Student: Which surface of the target does this nanobody cover?

Tutor: The target is an ArnR1-like winged helix-turn-helix domain-containing protein from a Nitrososphaerota archaeon. The nanobody's CDR1 and CDR2 loops lie along a lysine-bearing helix, while CDR3 reaches across to a neighbouring helix and a stretch of strand and loop. All structures and binding effects here are computed, and however plausible, none is measured.

Student: Here is the target: MPSDDSSVASETTAQTAPSNPPMAQQQIARRGRTEIMASLLEAAKEAKSRTHLMYASELDSRGLKKYLSFLISKNFVELQSRSTTRYRITTKGLEFLETHRKLESLQSV

And here is the starting nanobody: DVQLVESGGGLVQAGGSLGLSCAASGTDDSGLIMGWYRQAPGKQREMVATSFYLGPTKYADSAKGRFTISRDNAKNTVYLQMNSLKPEDTAVYYCNYNDWGDDGPLRSYWGQGTQVTVSS

This is the structural model for those sequences.
């Protein structure tokens, strides 16, 4: 029996433990509206079902309905309905996401 | 099963106003997208106004500035206020409700329509 072990090197960011635990935990527990939108847009780069987006965003049905309705209304996400209903990022949504990512990158420097 | 009941249509003179309403029953939640469409004799059904759940509204060019869509999510009701009516607004107006439901095909529900007639 061949034993294949293809180690995929994971680049681990060195995590120094002097971080302030209450602040770090607060940051992890609090998600801003723009971060939630960005996570939904990232997940929707390929067309995704409502159920998939609920899992990807960790939103309940009512929260996802609010965010998807907003994203559709701004033409950041398009609705594709055939045998299933799926949601996919648009060109305008991708521009928004890329701008958000650039802003995050600048702030981390 | 979702059922839609439109009301408020009728005959009005040019320059007048009408308010339409449409109540959705058979569901506890508001639709993702609700709206008003119209169909004049010999024409295809066209969008007039659309209301997104807790979001903005959109209007056909022919309706902008004259018509206002609103919704009351607690009553599962959508309204269309039509002002400065013109004879070319004469049509059957249909309420549209799009289910939030599940991952299946988008369920789109339509009312039976209410006649709006604008005399010159």
């Amino acid at each position: 029996m061949p034993s294949d072990d293809s180690s995929v090197a994971s680049e681990t960011t060195a995590q120094t433990a002097p971080s302030n635990p209450p602040m770090a935990q607060q940051q992890i527990a609090r998600r801003g509206r723009t971060e939630i939108m960005a996570s939904l847009l990232e997940a929707a780069k390929e067309a995704k079902s409502r159920t998939h987006l609920m899992y990807a965003s960790e939103l309940d049905s009512r929260g996802l309905k609010k965010y998807l309705s907003f994203l559709i209304s701004k033409n950041f996400v398009e609705l594709q309905s055939r045998s299933t209903t799926r949601y996919r990022i648009t060109t305008k949504g991708l521009e928004f996401l890329e701008t958000h990512r650039k802003l995050e990158s600048l702030q981390s420097v | 099963d979702v059922q839609l009941v439109e009301s408020g249509g009728g005959l009005v003179q040019a320059g007048g106003s009408l308010g339409l309403s449409c109540a959705a029953s058979g569901t506890d939640d508001s639709g993702l997208i609700m709206g008003w469409y119209r169909q004049a004799p010999g024409k295809q059904r066209e969008m007039v106004a659309t209301s997104f759940y807790l979001g903005p509204t959109k209007y056909a060019d022919s309706a902008k500035g004259r018509f206002t869509i609103s919704r009351d999510n607690a009553k599962n009701t959508v309204y269309l206020q039509m002002n400065s009516l013109k004879p070319e607004d004469t049509a059957v107006y249909y309420c549209n409700y799009n289910d939030w439901g599940d991952d299946g095909p988008l369920r789109s529900y339509w009312g039976q329509g209410t006649q709006v007639t604008v005399s010159s």

Numbering is sequential along each chain, with no antibody scheme, and replacements are always in the binder. What does P56V+L106F do? In CDR2, P56 rests on target S73, and in CDR3, the backbone of L106 hydrogen-bonds to target S81 and T85.

Tutor: It is predicted to be deleterious, so the starting design remains the running best. The candidate has no reliable placement on the target, which leaves its contacts and the cause unknown.

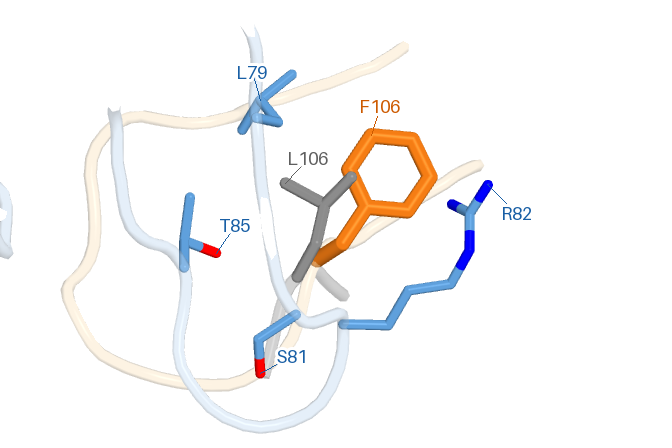
L106F is shown near target L79, S81, R82 and T85, with the old side chain gray, the new one orange and target residues blue. Dashes in these pictures mark polar contacts in a single prediction; the description keeps to bonds found in a majority of the models.

Student: What about D102F+L106P? D102, in CDR3, only grazes target R50, and L106 has those backbone bonds.

Tutor: This pair is predicted to be severely harmful, and its binding position is uncertain. Proline lacks an amide hydrogen and restricts the backbone, so it may disrupt bonding to the target's strand, though D102F could also contribute.

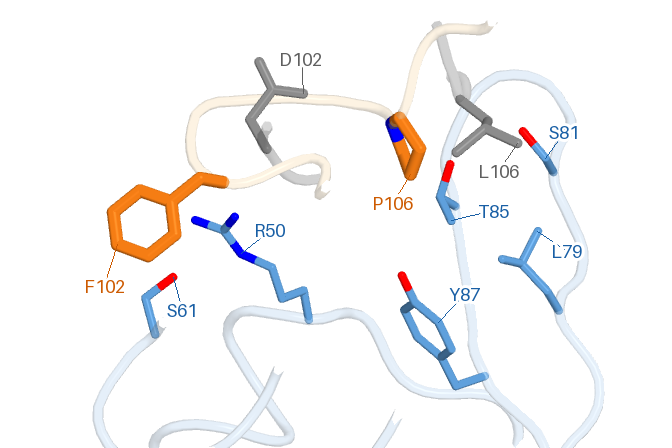
D102F+L106P is laid onto the earlier pose near target R50, L79, S81 and T85.

Student: And S30R+Y53R? In CDR1, the S30 backbone bonds to target K65. In CDR2, Y53 lies against target K65 and K66 and makes a backbone bond to S69.

Tutor: The change is predicted to be harmful. No dependable complex emerges, but arginines beside the target's lysines plausibly bring charge repulsion.

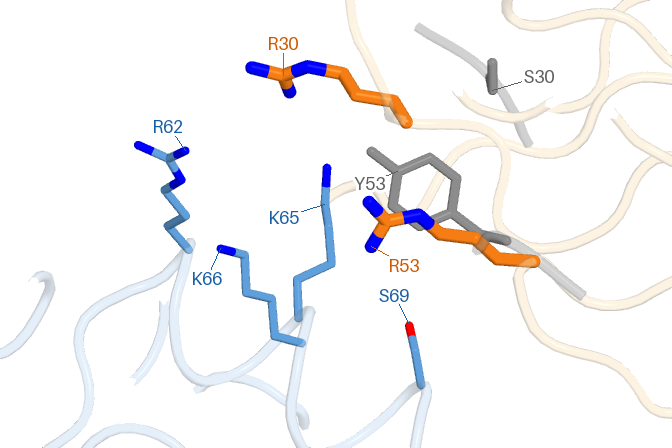
S30R+Y53R appears with target R62, K65, K66 and S69.

Student: How does P105T+L106Y fare? In CDR3, P105 sits against target S83, next to L106 and its bonds to target S81 and T85.

Tutor: It is predicted to be neutral and is not carried forward. Y106 lies on target L79 and T85 and keeps the backbone bond to T85, while T105 makes little contact. Binder L32 gains contact with target K65, but binder D103 loses contact with target S49 and bonds to the backbone of R50 and T51. Gains and losses may cancel.

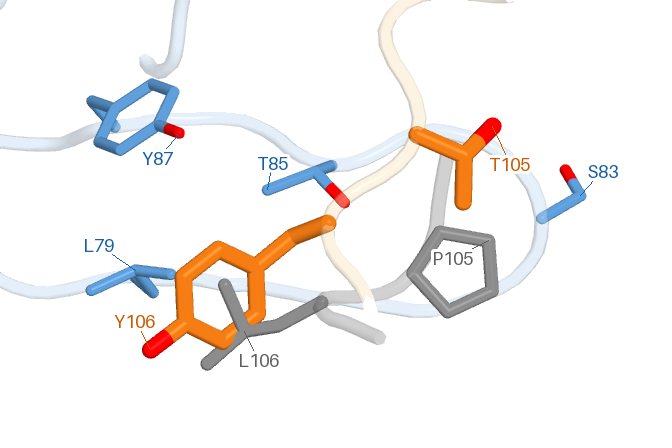
P105T+L106Y is shown near target L79, S83, T85 and Y87, with the old binder laid onto the new pose.

Student: S30Y+G104V changes residues that bond through their backbones, S30 to target K65 and G104, in CDR3, to target T85. What follows?

Tutor: A deleterious effect is predicted, with no clear binding geometry. Glycine allows backbone shapes that branched valine disfavors, which could disturb the pairing with target T85.

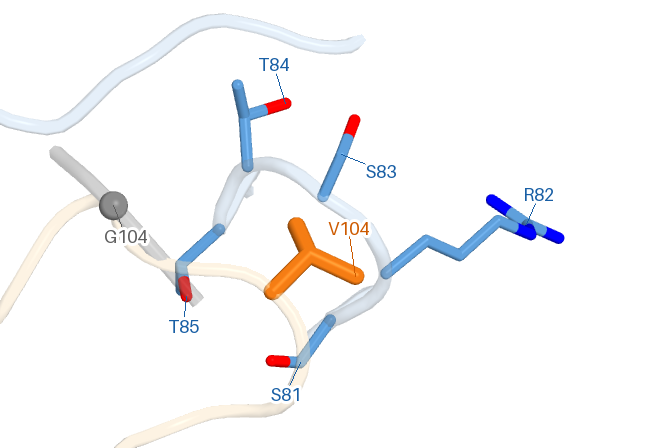
G104V is overlaid on the earlier pose beside target S83, T84 and T85.

Student: What of G31R+Y53T? G31, in CDR1, has no lasting target contact, while Y53 leans on target K65 and K66.

Tutor: Together they are predicted to be harmful. The new contacts are uncertain, but threonine probably covers less of the lysines' hydrocarbon stems than a ring does, and arginine adds charge near a positive surface.

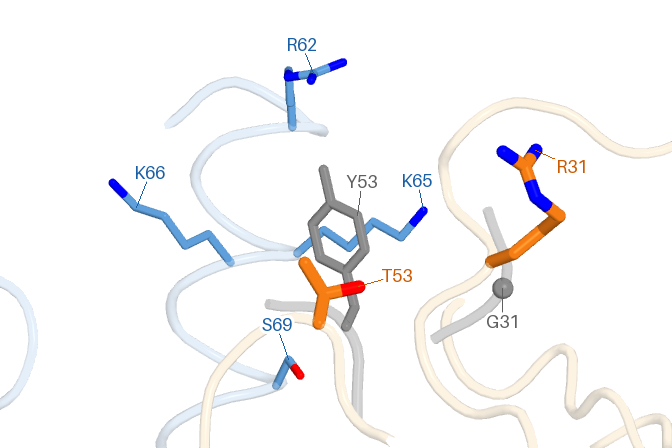
G31R+Y53T is placed on the earlier pose near target R62, K65, K66 and S69.

Student: And F52Y+D102E? F52, in CDR2, presses on target I72 and S73, and D102 brushes target R50.

Tutor: This candidate is predicted to be deleterious and cannot be placed with confidence. Both replacements are chemically mild, and the contacts don't explain the result.

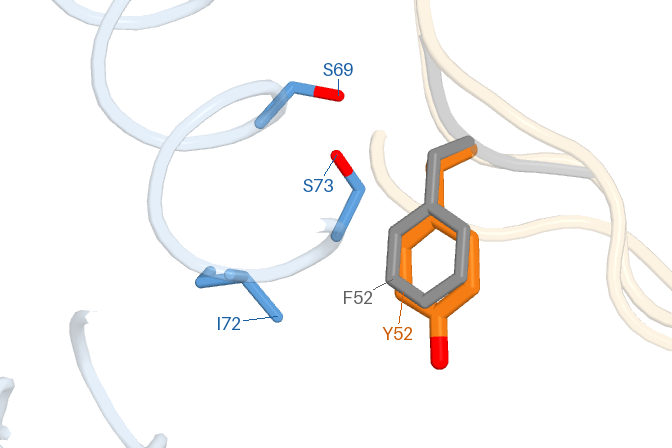
F52Y is superimposed on the earlier pose beside target S69, I72 and S73.

Student: What happens with L32K+D103H? L32, in CDR1, touches target S69. D103, in CDR3, sits against target S49 and hydrogen-bonds to R50, T51 and T85, largely through their backbones.

Tutor: It is predicted to be strongly deleterious, leaving the interface unresolved. Histidine may fail to reproduce aspartate's hydrogen bonds, and the added lysine may be repelled by the target's basic helix.

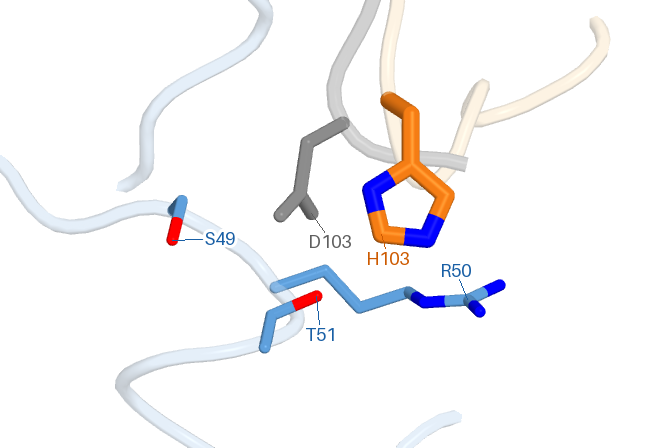
D103H is laid onto the earlier pose by target S49, R50 and T51.

Student: How about L32N+F52N, where the leucine meets target S69 and the phenylalanine meets target I72 and S73?

Tutor: That is predicted to be harmful. There is no trustworthy arrangement to inspect, but small polar side chains would probably give up nonpolar contact along the helix.

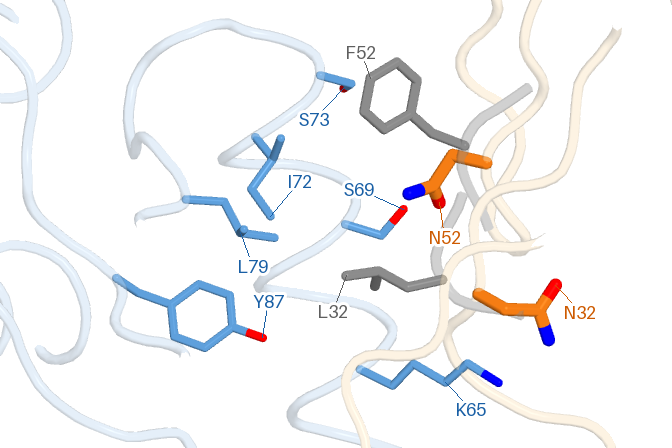
L32N+F52N is overlaid on the earlier pose near target K65, S69, I72 and S73.

Student: F52K+K58V also replaces the ring on target I72 and S73, along with K58, a CDR2 residue that skims S73. What is the outcome?

Tutor: The pair is predicted to be deleterious, and its placement is doubtful. A flexible, charged lysine may be a poor substitute for a ring against the target's isoleucine.

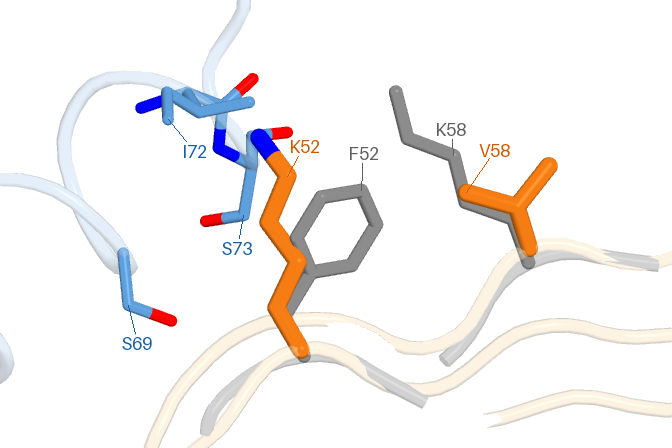
F52K+K58V is set on the earlier pose beside target S69, I72 and S73.

Student: And D29Y+D103F? D29, in CDR1, hardly reaches target K65, while D103 bonds to target R50, T51 and T85.

Tutor: These replacements are predicted to be harmful, with no well-defined complex. Removing negative charges may weaken attraction to this basic surface, and phenylalanine's side chain cannot make aspartate's hydrogen bonds.

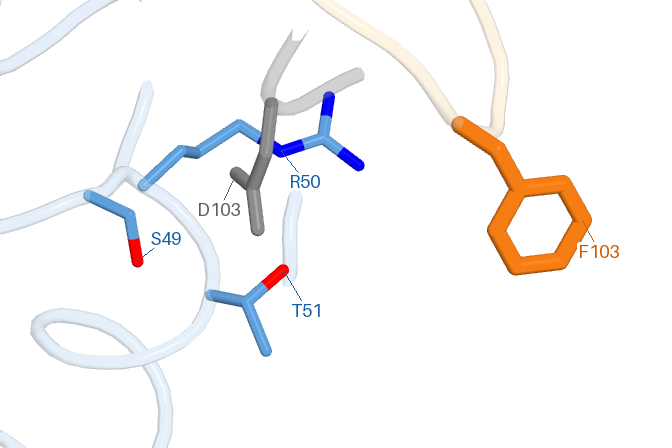
D103F is placed on the earlier pose near target S49, R50 and T51.

Student: What does L32G+L106M do, given that L32 contacts target S69 and the L106 backbone bonds to target S81 and T85?

Tutor: It is predicted to be deleterious. The contacts cannot be read reliably, though glycine removes the side chain that meets target S69 and might loosen CDR1.

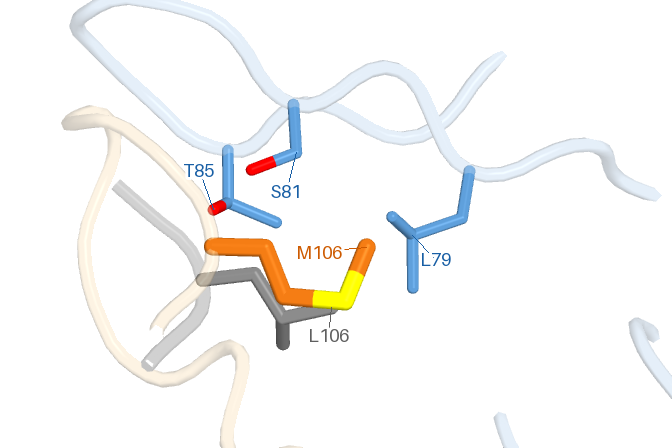
L106M is superimposed on the earlier pose by target L79, S81 and T85.

Student: G31W+G104E replaces one glycine without a steady partner and another that pairs with the backbone of target T85. How does it compare?

Tutor: The candidate is predicted to be very harmful and has no settled position. Either loop may need the small size or backbone freedom of glycine.

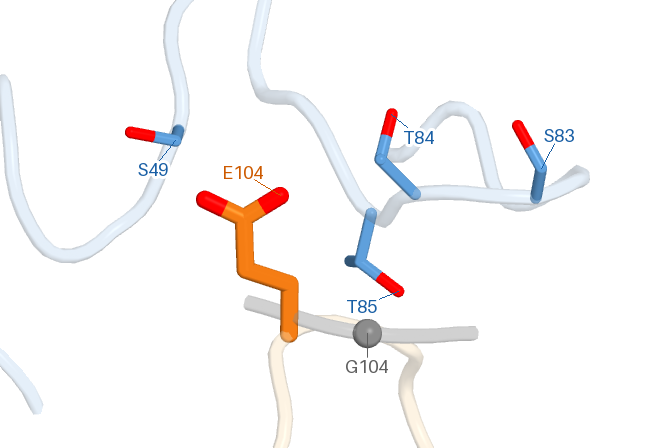
G104E is laid onto the earlier pose near target S49, S83, T84 and T85.

Student: What about Y53E+L106I? Y53 covers target K65 and K66, and L106 has its backbone bonds to target S81 and T85.

Tutor: The combination is predicted to be deleterious, and its geometry is uncertain. Glutamate complements lysine's charge, so perhaps a ring matters more here, although branched isoleucine might instead disturb CDR3.

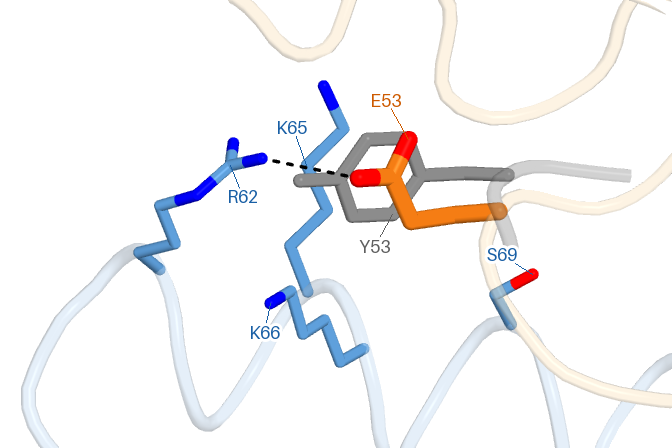
Y53E appears beside target R62, K65, K66 and S69.

Student: And F52Y+P56D? F52 lies on target I72 and S73, and P56 also touches S73.

Tutor: This is predicted to be beneficial and becomes the running best. Y52 keeps the ring's contacts, while D56 touches and hydrogen-bonds to target S73 and forms a salt bridge with target K74. That pairing plausibly outweighs the lost bonds from binder Y53 to target S69 and from binder D103 to target R50. Since F52Y also occurs in the unfavorable F52Y+D102E, the accompanying replacement seems to make the difference.

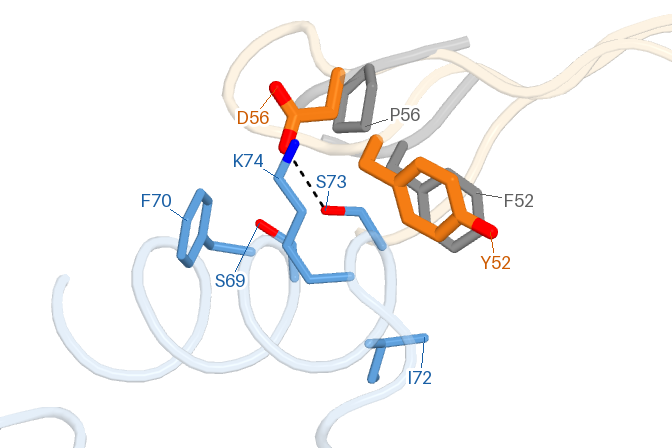
F52Y+P56D is shown with target I72, S73 and K74.

Student: On that background, what does Y53F+P105N do? Y53 still rests on target K65 and K66, and P105 on target S83.

Tutor: It is predicted to be highly beneficial, and both replacements join the running best. F53 keeps the lysine contacts, suggesting that the hydroxyl is dispensable. N105 meets target T84 and hydrogen-bonds to the backbone of T85. Binder L54 gains a backbone bond to target S69 and binder L106 settles against target T85, while binder D103 lets go of target S49 and T51. CDR3 may fit the strand better, but neither replacement can be credited alone.

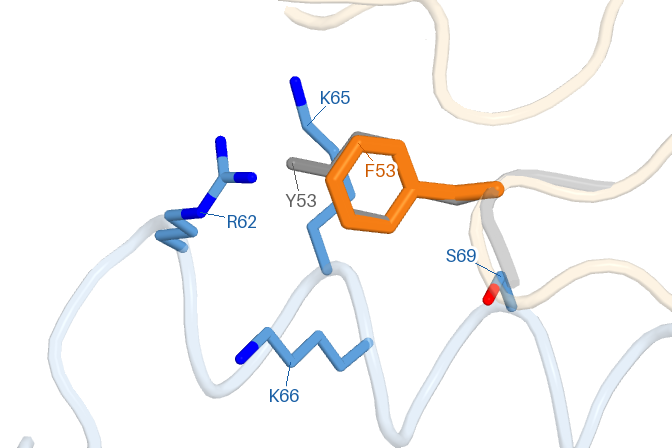
Y53F is drawn with target R62, K65, K66 and S69.

Student: How does Y52F+W100F fare? Y52 contacts target I72 and S73. W100, in CDR3, now nestles among target R50, S61, L64 and K65 and hydrogen-bonds to target Y87.

Tutor: The pair is predicted to be harmful, so the running best stands. F52 keeps the same partners, and binder F53 gains a backbone bond to target S69. F100 touches target R50, K65 and L68, but loses S61, L64 and the bond to Y87. Tryptophan's larger ring and its NH donor are probably missed, though Y52F may contribute.

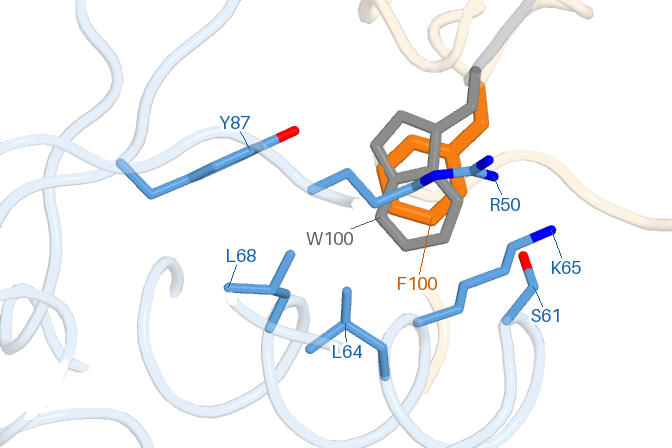
W100F is shown among target R50, S61, L64, K65, L68 and Y87.

Student: What of Y52T+G104W? Y52 lies against target I72 and S73, while G104 now only brushes target R50.

Tutor: This is predicted to be strongly deleterious, with no dependable placement. Threonine removes the ring from the helix, and tryptophan may crowd or reshape CDR3.

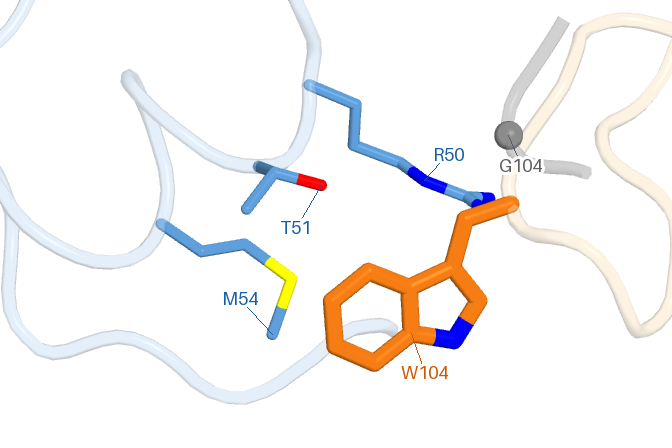
G104W appears near target R50, T51 and M54.

Student: And D29S+L54N? In the running best, D29 forms salt bridges with target R62 and K65. L54, in CDR2, touches target K66 and makes a backbone bond to target S69.

Tutor: The candidate is predicted to be helpful and becomes the running best. N54 keeps leucine's interactions and also lies against target S69 and F70, whereas S29 scarcely reaches target K65. Asparagine may suit this partly polar patch, but the contacts don't explain why losing the salt bridges is tolerated.

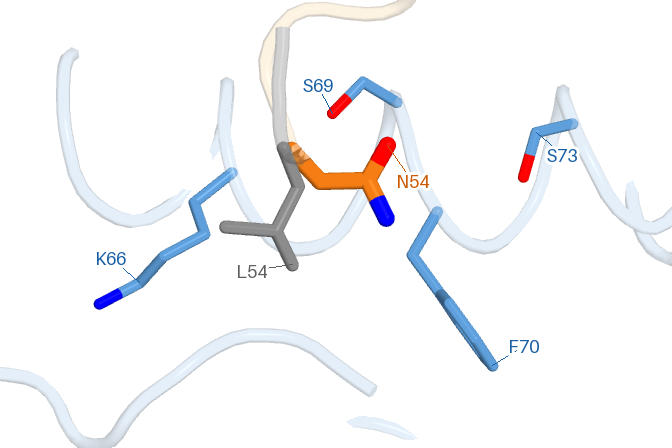
L54N is shown beside target K66, S69, F70 and S73.

Student: Which design is best overall?

Tutor: The one carrying D29S+F52Y+Y53F+L54N+P56D+P105N. Together these replacements are predicted to be highly beneficial relative to the start, and the interface is modelled with confidence.

Its sequence is: DVQLVESGGGLVQAGGSLGLSCAASGTDSSGLIMGWYRQAPGKQREMVATSYFNGDTKYADSAKGRFTISRDNAKNTVYLQMNSLKPEDTAVYYCNYNDWGDDGNLRSYWGQGTQVTVSS

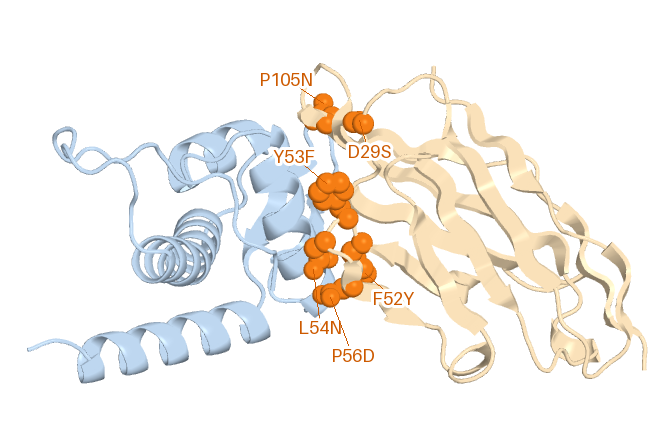
The final complex has the target in pale blue, the binder in pale orange and the side chains that differ from the start as orange spheres.

Student: So what does this target want from a binder?

Tutor: Along the helix, the predictions favor aromatic rings at binder positions 52 and 53, the first against target I72 and S73 and the second against target R62, K65 and K66. Around them they favor leucine at 32, asparagine at 54, and aspartate at 56 facing target K74. Binder D99 supplies another salt bridge, to target K65, which also bonds to the backbone of binder S30. In CDR3 they favor tryptophan at 100, bonded to target Y87, with asparagine at 105 and leucine at 106 holding the strand at target T85.

They disfavor adding positive charge near the basic helix, removing the rings at binder positions 52 and 53, shrinking W100, putting rings at 103 or proline at 106, and enlarging the glycines at 31 and 104. Because the replacements come in pairs, each of these single-position preferences remains an inference.